# Side-chain substitutions in a minibinder against an enterococcal Ig domain

A surface that mixes aromatic rings, charges of both signs and exposed loop backbone poses a chemical problem: a binder must cover its nonpolar parts without leaving its polar groups stranded from water. The site considered here lies on a bacterial Ig domain-containing protein from Enterococcus, and the binder is a helical miniprotein of 71 residues. Every structure and every effect on binding comes from computation rather than experiment.

Target sequence: MIPDEYVFGSRHMFGSYTGDIKFARAYVNGVAQAIGGEFSLGRYDYYIGGAIKQKDDIVEIDGRDKNNEVIVPKQRIKVE

Starting binder: MSLYEIALLFLKEIKEEVPGISPSIIDRRIDIVEVIAGDPEEIKLNMRHLMDQFEDKLPPEFLEFDFDKYQ

Structure prediction before any mutation:
């Protein structure tokens, strides 16, 4: 799972993935966001909405299997 | 009715009545609600997130719905 750089102000986060990832959860300054993500054909789209308020917010995302179990540990996303 | 059952009915109604939202997107949200079915707070968070995502496409009766009334 390889997150793209997040452009500040965007309402979606994108990236590439391999394996059996079905869901994701973002964290903004440690605050869990909704379970979500659309995973298809090696690309994912996670709707973050307006949760990221500042360029220096700490943004992380994990990858989860069909049972909502974490299989890719959360990793930091570069905010541009 | 449980929060889980209400959330599924809410999503089914969107799928039937809101043509501006792709049915496949709603089917995906149904899958998410099913996987978090045992956690009412996760369902509430997810439904609020959905309403935020589609605020400009959802009719007022969907946006005014109060999931906090259910358990």
């Amino acid at each position: 799972m390889i997150p793209d750089e997040y452009v500040f102000g965007s309402r979606h986060m994108f990236g590439s993935y391999t394996g059996d990832i079905k869901f994701a959860r973002a964290y903004v300054n440690g605050v869990a966001q909704a379970i979500g993500g659309e995973f298809s054909l090696g690309r994912y789209d996670y709707y973050i909405g307006g949760a990221i308020k500042q360029k220096d917010d700490i943004v992380e995302i994990d990858g989860r299997d069909k049972n909502n179990e974490v299989i890719v540990p959360k990793q930091r996303i570069k905010v541009e | 009715m449980s929060l889980y059952e209400i959330a599924l009915l809410f999503l089914k109604e969107i799928k039937e009545e809101v043509p501006g939202i792709s049915p496949s997107i709603i089917d995906r949200r149904i899958d998410i609600v099913e996987v978090i079915a045992g956690d009412p707070e996760e369902i509430k968070l997810n439904m609020r997130h959905l309403m935020d995502q589609f605020e400009d496409k959802l009719p007022p009766e969907f946006l005014e719905f109060d999931f906090d009334k259910y358990q």

Binder helix 2 lies against target Phe23 and nearby loops, while helix 3 reaches from target Arg25 past Ala34 to Tyr47 and Arg11. All substitutions are in the binder. Each variant is built on the incumbent, the best design so far, and is carried forward only if it is predicted to bind better.

## Variant 1

If glutamate is put in place of Ile32, binding is predicted to stay about level. Ile32, on helix 2, rests against target Phe23, Ile35 and Gly36, and glutamate loses only Ile35. Its methylene groups may supply much of the same packing. Isoleucine stays.

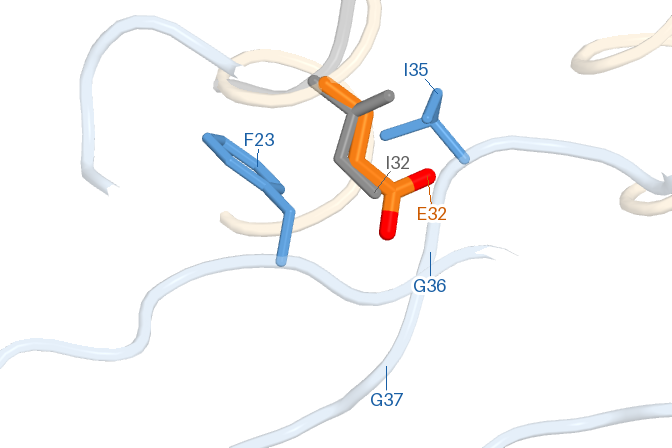
Glutamate (orange) in place of Ile32 (gray), with target Phe23, Ile35, Gly36 and Gly37 in blue. The close-ups each come from a single predicted structure, whose polar contacts are dashed; the text goes by what most predictions agree on, which may be fewer bonds.

## Variant 2

Introduced into the incumbent, glutamine in place of Val35 weakens predicted binding. This helix 2 valine meets target Phe23, Asn67 and Asn68, whereas glutamine keeps only Asn67. A compact nonpolar group probably suits the aromatic ring better than a flexible amide does.

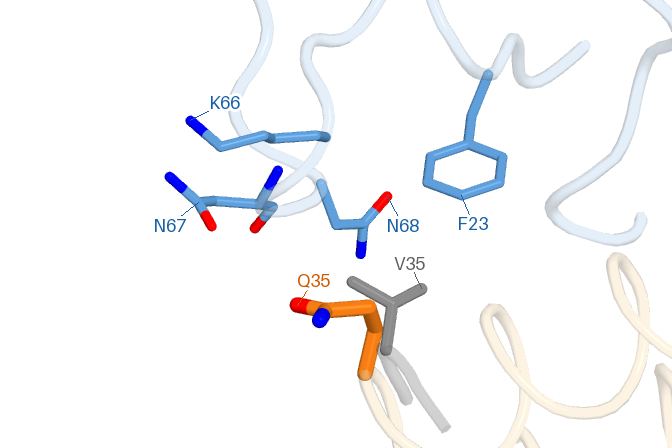
Glutamine in place of Val35, with target Phe23, Asn67 and Asn68.

## Variant 3

The computed effect of phenylalanine in place of Glu42 and glutamate in place of Gln53 is a large reduction in binding. In the incumbent, these helix 3 residues respectively form a salt bridge with target Arg25 and lie against target Tyr47. The variant cannot be placed reliably on the target. Loss of the salt bridge is a plausible cause, but neither substitution is isolated.

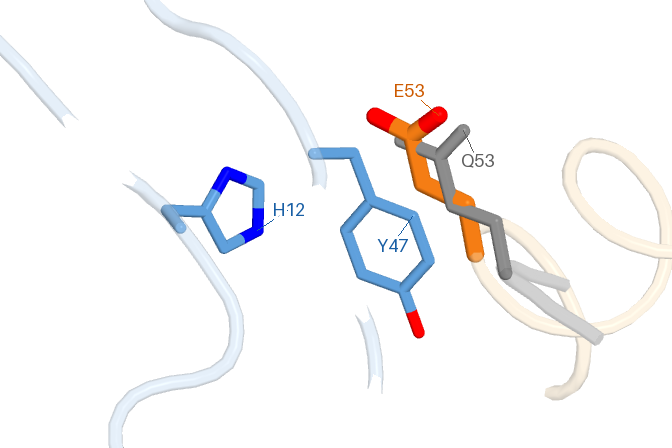
Glutamate in place of Gln53, with target His12 and Tyr47.

## Variant 4

With arginine in place of Asp52, binding is expected to fall sharply. Asp52, on helix 3, pairs with target Arg11 and hydrogen-bonds to target Tyr47. Arginine loses both interactions and merely grazes the tyrosine, and its positive charge is probably unwelcome beside target Arg11.

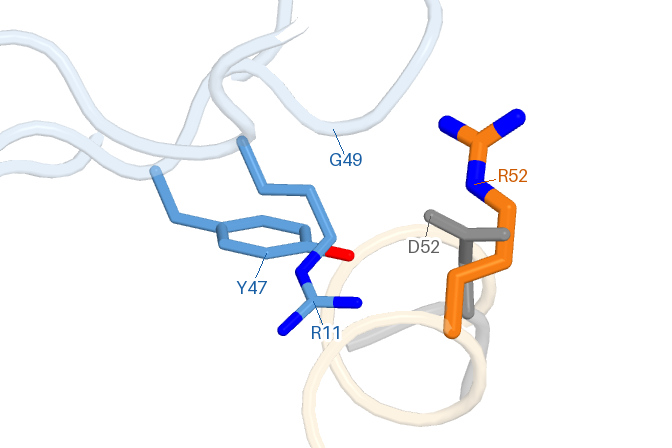
Arginine in place of Asp52, with target Arg11 and Tyr47.

## Variant 5

Swapped into the incumbent, valine in place of Ile25 leaves modelled binding essentially unchanged. Both side chains only skim target Glu38 from helix 2, so removing one carbon apparently costs little. Isoleucine is retained.

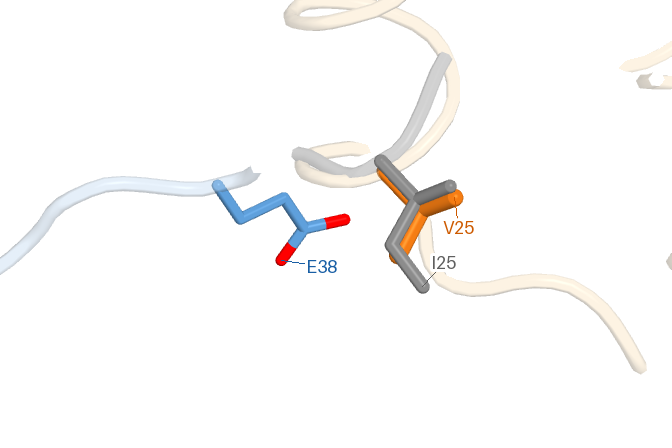
Valine in place of Ile25, with target Glu38.

## Variant 6

The predicted effect of arginine in place of Gln53 is an improvement in binding. Arginine preserves the packing against target Tyr47 and adds a salt bridge to target Glu38. Its long, positively charged side chain seems able to serve both ring and carboxylate. Arg53 is carried forward.

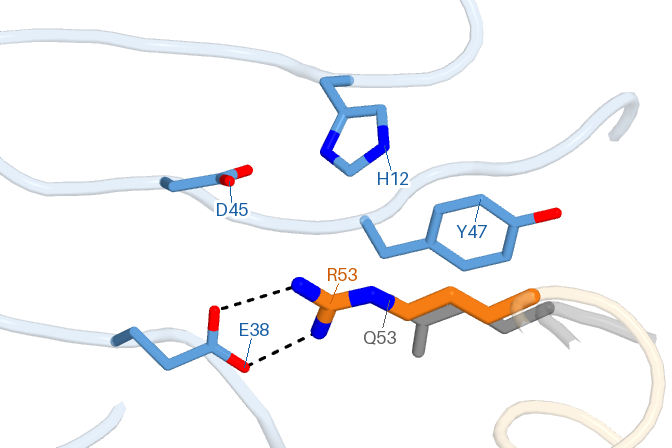
Arginine in place of Gln53, with target Glu38 and Tyr47.

## Variant 7

If aspartate is put in place of Asn46 and lysine in place of Arg53, predicted binding drops steeply. On helix 3, Asn46 hydrogen-bonds to the backbone of target Ile35, a residue that aspartate hardly contacts. Lysine keeps target Tyr47 but loses the Glu38 salt bridge, and binder Ile32 leaves target Gly36. Binder Arg28 gains a salt bridge to target Glu38 and hydrogen bonds to the target backbone at Lys22 and Gly37, evidently without compensating.

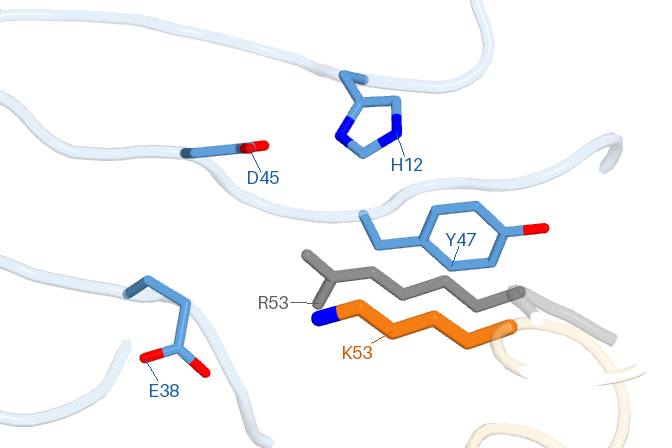
Lysine in place of Arg53, with target Glu38 and Tyr47.

## Variant 8

Introduced together, lysine in place of Arg28 and arginine in place of Glu42 severely impair computed binding. Previously, Arg28 on helix 2 lies against target Glu38 and Glu42 pairs with target Arg25; now no dependable bound arrangement emerges. Repulsion from target Arg25 is a reasonable suspect, although the lysine may contribute.

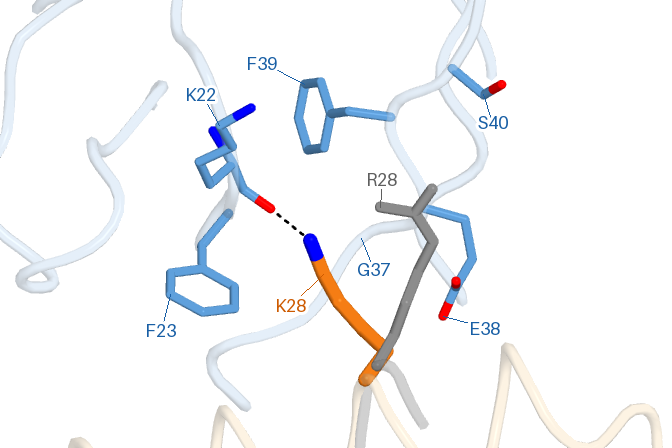
Lysine in place of Arg28, with target Phe23, Gly37 and Glu38.

## Variant 9

Judged against the incumbent, the effect of phenylalanine in place of Ile25 is a reduction in predicted binding. The ring presses against target Glu38, which isoleucine scarcely reaches. The added contact may shield the carboxylate from water without offering it a polar partner.

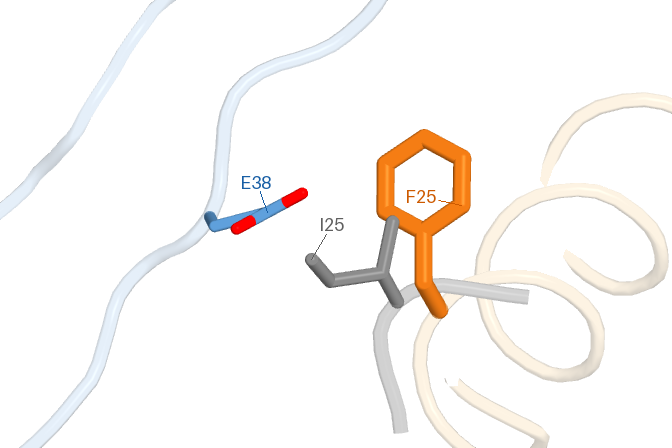
Phenylalanine in place of Ile25, with target Glu38.

## Variant 10

With tryptophan in place of Arg28, binding is expected to remain much the same. Arginine contacts target Glu38, while tryptophan spreads across target Lys22, Phe23, Glu38 and Phe39. The contacts do not explain why this broader coverage brings no gain, and tryptophan is not adopted.

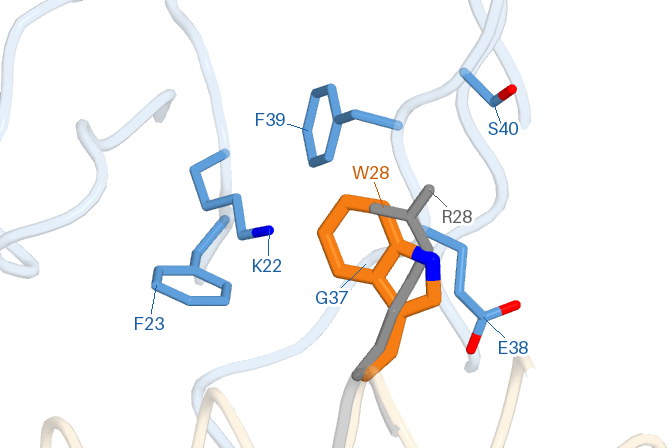
Tryptophan in place of Arg28, with target Lys22, Phe23, Glu38 and Phe39.

## Variant 11

Swapped in together, glutamate in place of Asn46 and asparagine in place of His49 strengthen predicted binding. Glu46 keeps the backbone hydrogen bond to target Ile35 and adds packing against that residue, perhaps through its extra methylene. Asn49, a turn further along helix 3, rests on target Ala34 as histidine does. Elsewhere, binder Arg29 gains a salt bridge to target Glu38, and binder Val35 gains contact with target Asn67. Neither substitution can be credited alone, and both are carried forward.

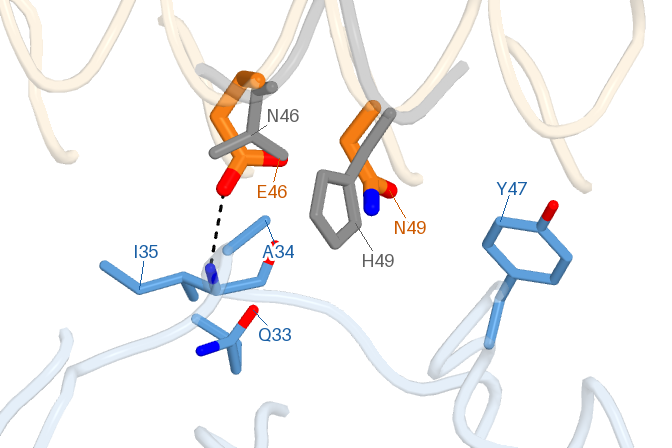
Glutamate in place of Asn46 and asparagine in place of His49, with target Ala34, Ile35 and Tyr47.

## Variant 12

The modelled effect of glutamine in place of Arg53 on binding is roughly neutral. Packing against target Tyr47 persists, but target Glu38 loses its salt bridges to binder Arg53 and Arg29. Since this reverses variant 6, the advantage of arginine appears to depend on the surrounding residues. Arg53 stays.

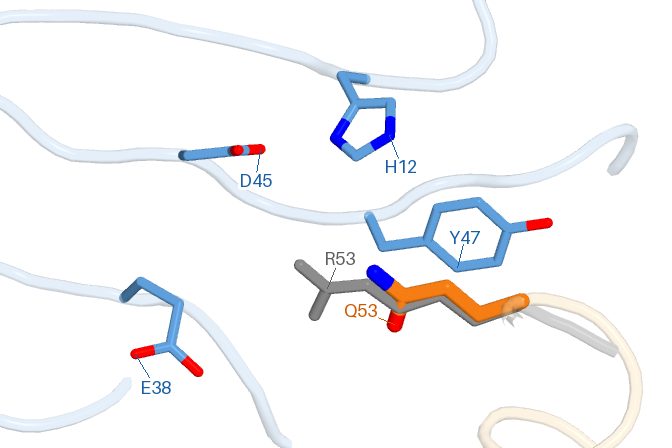
Glutamine in place of Arg53, with target Glu38 and Tyr47.

## Variant 13

If threonine is put in place of Leu45 and proline in place of Glu46, predicted binding falls greatly. Threonine keeps leucine's contact with target Ala34, but proline loses the hydrogen bond to target Ile35 and only brushes that loop. Both new residues favor helices less than those they replace, so distortion of helix 3 may also contribute.

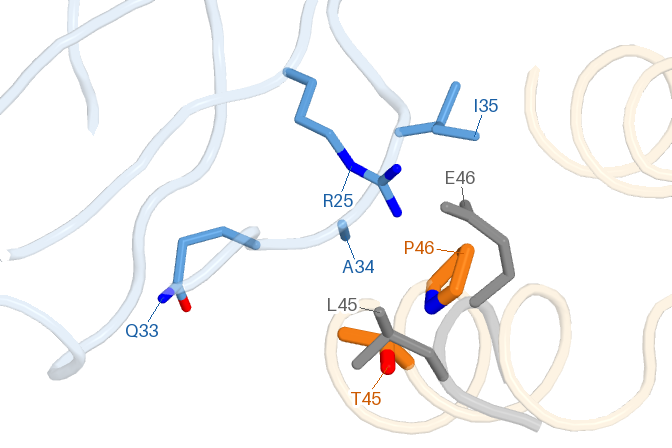
Threonine in place of Leu45 and proline in place of Glu46, with target Ala34 and Ile35.

## Variant 14

Introduced into the incumbent, tyrosine in place of Asn49 and valine in place of Asp52 greatly weaken computed binding. Tyrosine still meets target Ala34, but valine loses the bonds to target Arg11 and Tyr47 and finds no lasting partner. Binder Arg29 and Arg53 release target Glu38, with Arg29 bonding to the target Ile35 backbone instead, and binder Val35 leaves target Asn67. Variant 4 suggests, without proving, that removing Asp52 accounts for much of the loss.

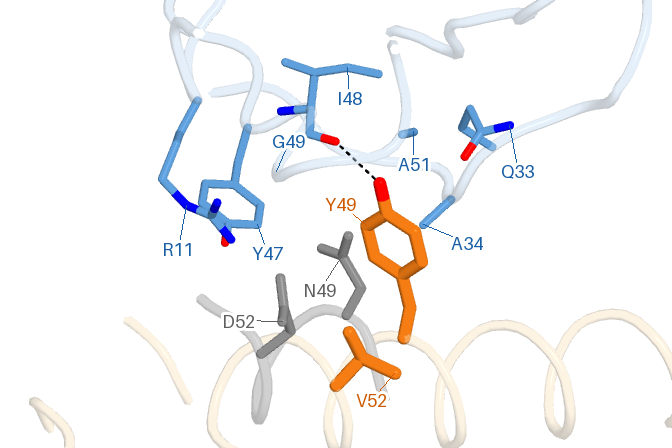
Tyrosine in place of Asn49 and valine in place of Asp52, with target Arg11, Ala34 and Tyr47.

## Variant 15

The expected effect of methionine in place of Ile36 is weaker binding. This helix 2 isoleucine lies just within reach of target Ile35 and Asn68. Methionine settles against target Ile35, but binder Val35 loses target Asn67, suggesting that the longer side chain disturbs the neighboring fit.

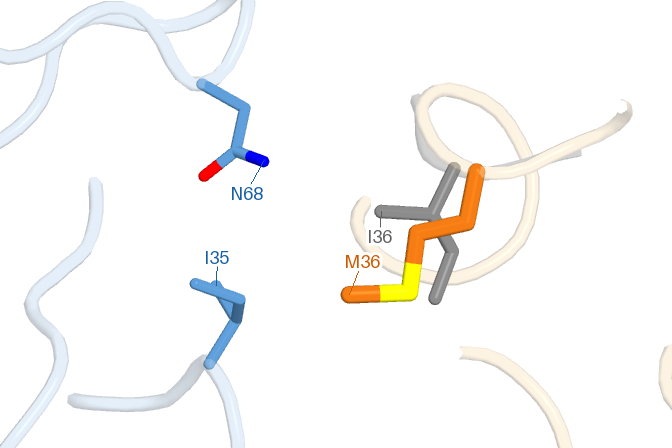
Methionine in place of Ile36, with target Ile35 and Asn68.

## Variant 16

With methionine in place of Asp31, predicted binding stays about flat. From helix 2, methionine lies against target Phe23, which aspartate only grazes. Binder Arg28 and Glu46 gain packing against target Glu38 and Ala34 respectively, while binder Arg29 trades its salt bridge for a hydrogen bond to the target Ile35 backbone. These changes may offset one another, and Asp31 is retained.

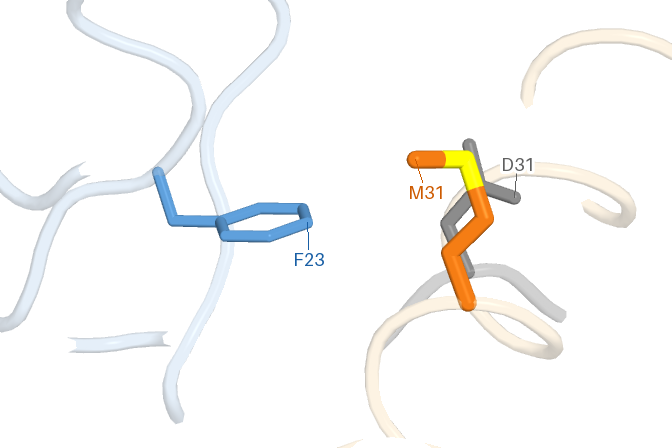
Methionine in place of Asp31, with target Phe23.

## Variant 17

Swapped into the incumbent, asparagine in place of Arg28 boosts predicted binding. Arginine, which in this background rests on target Phe23, gives way to a short amide that hydrogen-bonds to the backbone of target Gly37. That bond, made with little flexibility to sacrifice, may outweigh the lost salt bridge between binder Arg29 and target Glu38. Asn28 is kept.

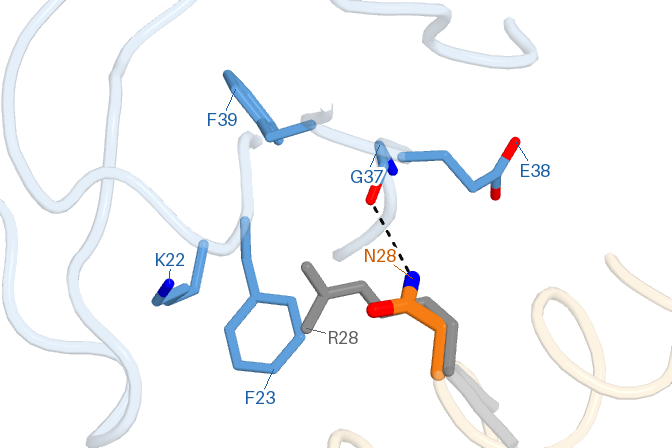
Asparagine in place of Arg28, with target Phe23, Gly37 and Glu38.

## The resulting design and the preferences of the site

Variant 17 is the best design overall. It differs from the start by Asn28, Glu46, Asn49 and Arg53, has a confidently modelled interface, and is predicted to bind far better.

Final binder: MSLYEIALLFLKEIKEEVPGISPSIIDNRIDIVEVIAGDPEEIKLEMRNLMDRFEDKLPPEFLEFDFDKYQ

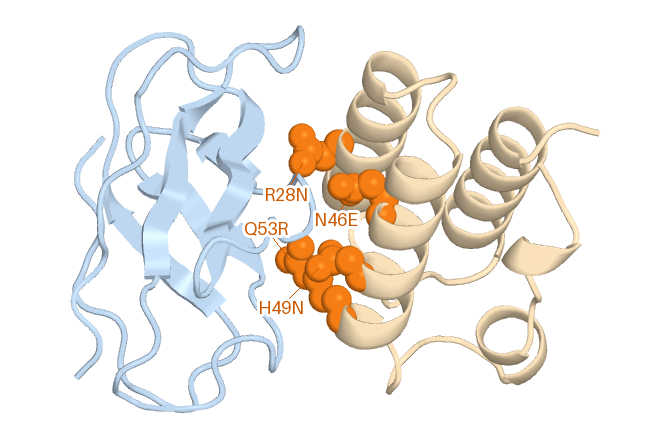
The final complex, with the target in pale blue, the binder in pale orange and the side chains that differ from the start as orange spheres.

On binder helix 3, the predictions favor carboxylates facing the target's arginines: Asp52 for target Arg11 and Tyr47, and Glu42 for target Arg25, although the case for Glu42 rests on paired substitutions. Between them, position 46 is best served by a side chain that hydrogen-bonds to the target Ile35 backbone, with binder Leu45 and Asn49 covering target Ala34. Arginine at position 53 links target Tyr47 and Glu38, though glutamine does about as well once Glu46 and Asn49 are present.

On helix 2, they favor a short amide at position 28 for the target Gly37 backbone, a side chain at 32 that can lie across target Phe23 and Gly36, and a compact nonpolar residue at 35. They disfavor variants that remove or reverse the charge at 42 or 52, lose the backbone bond at 46, or put an aromatic ring at 25 or methionine at 36. Extra packing alone, whether at 25, 28, 31 or 36, brings no predicted gain.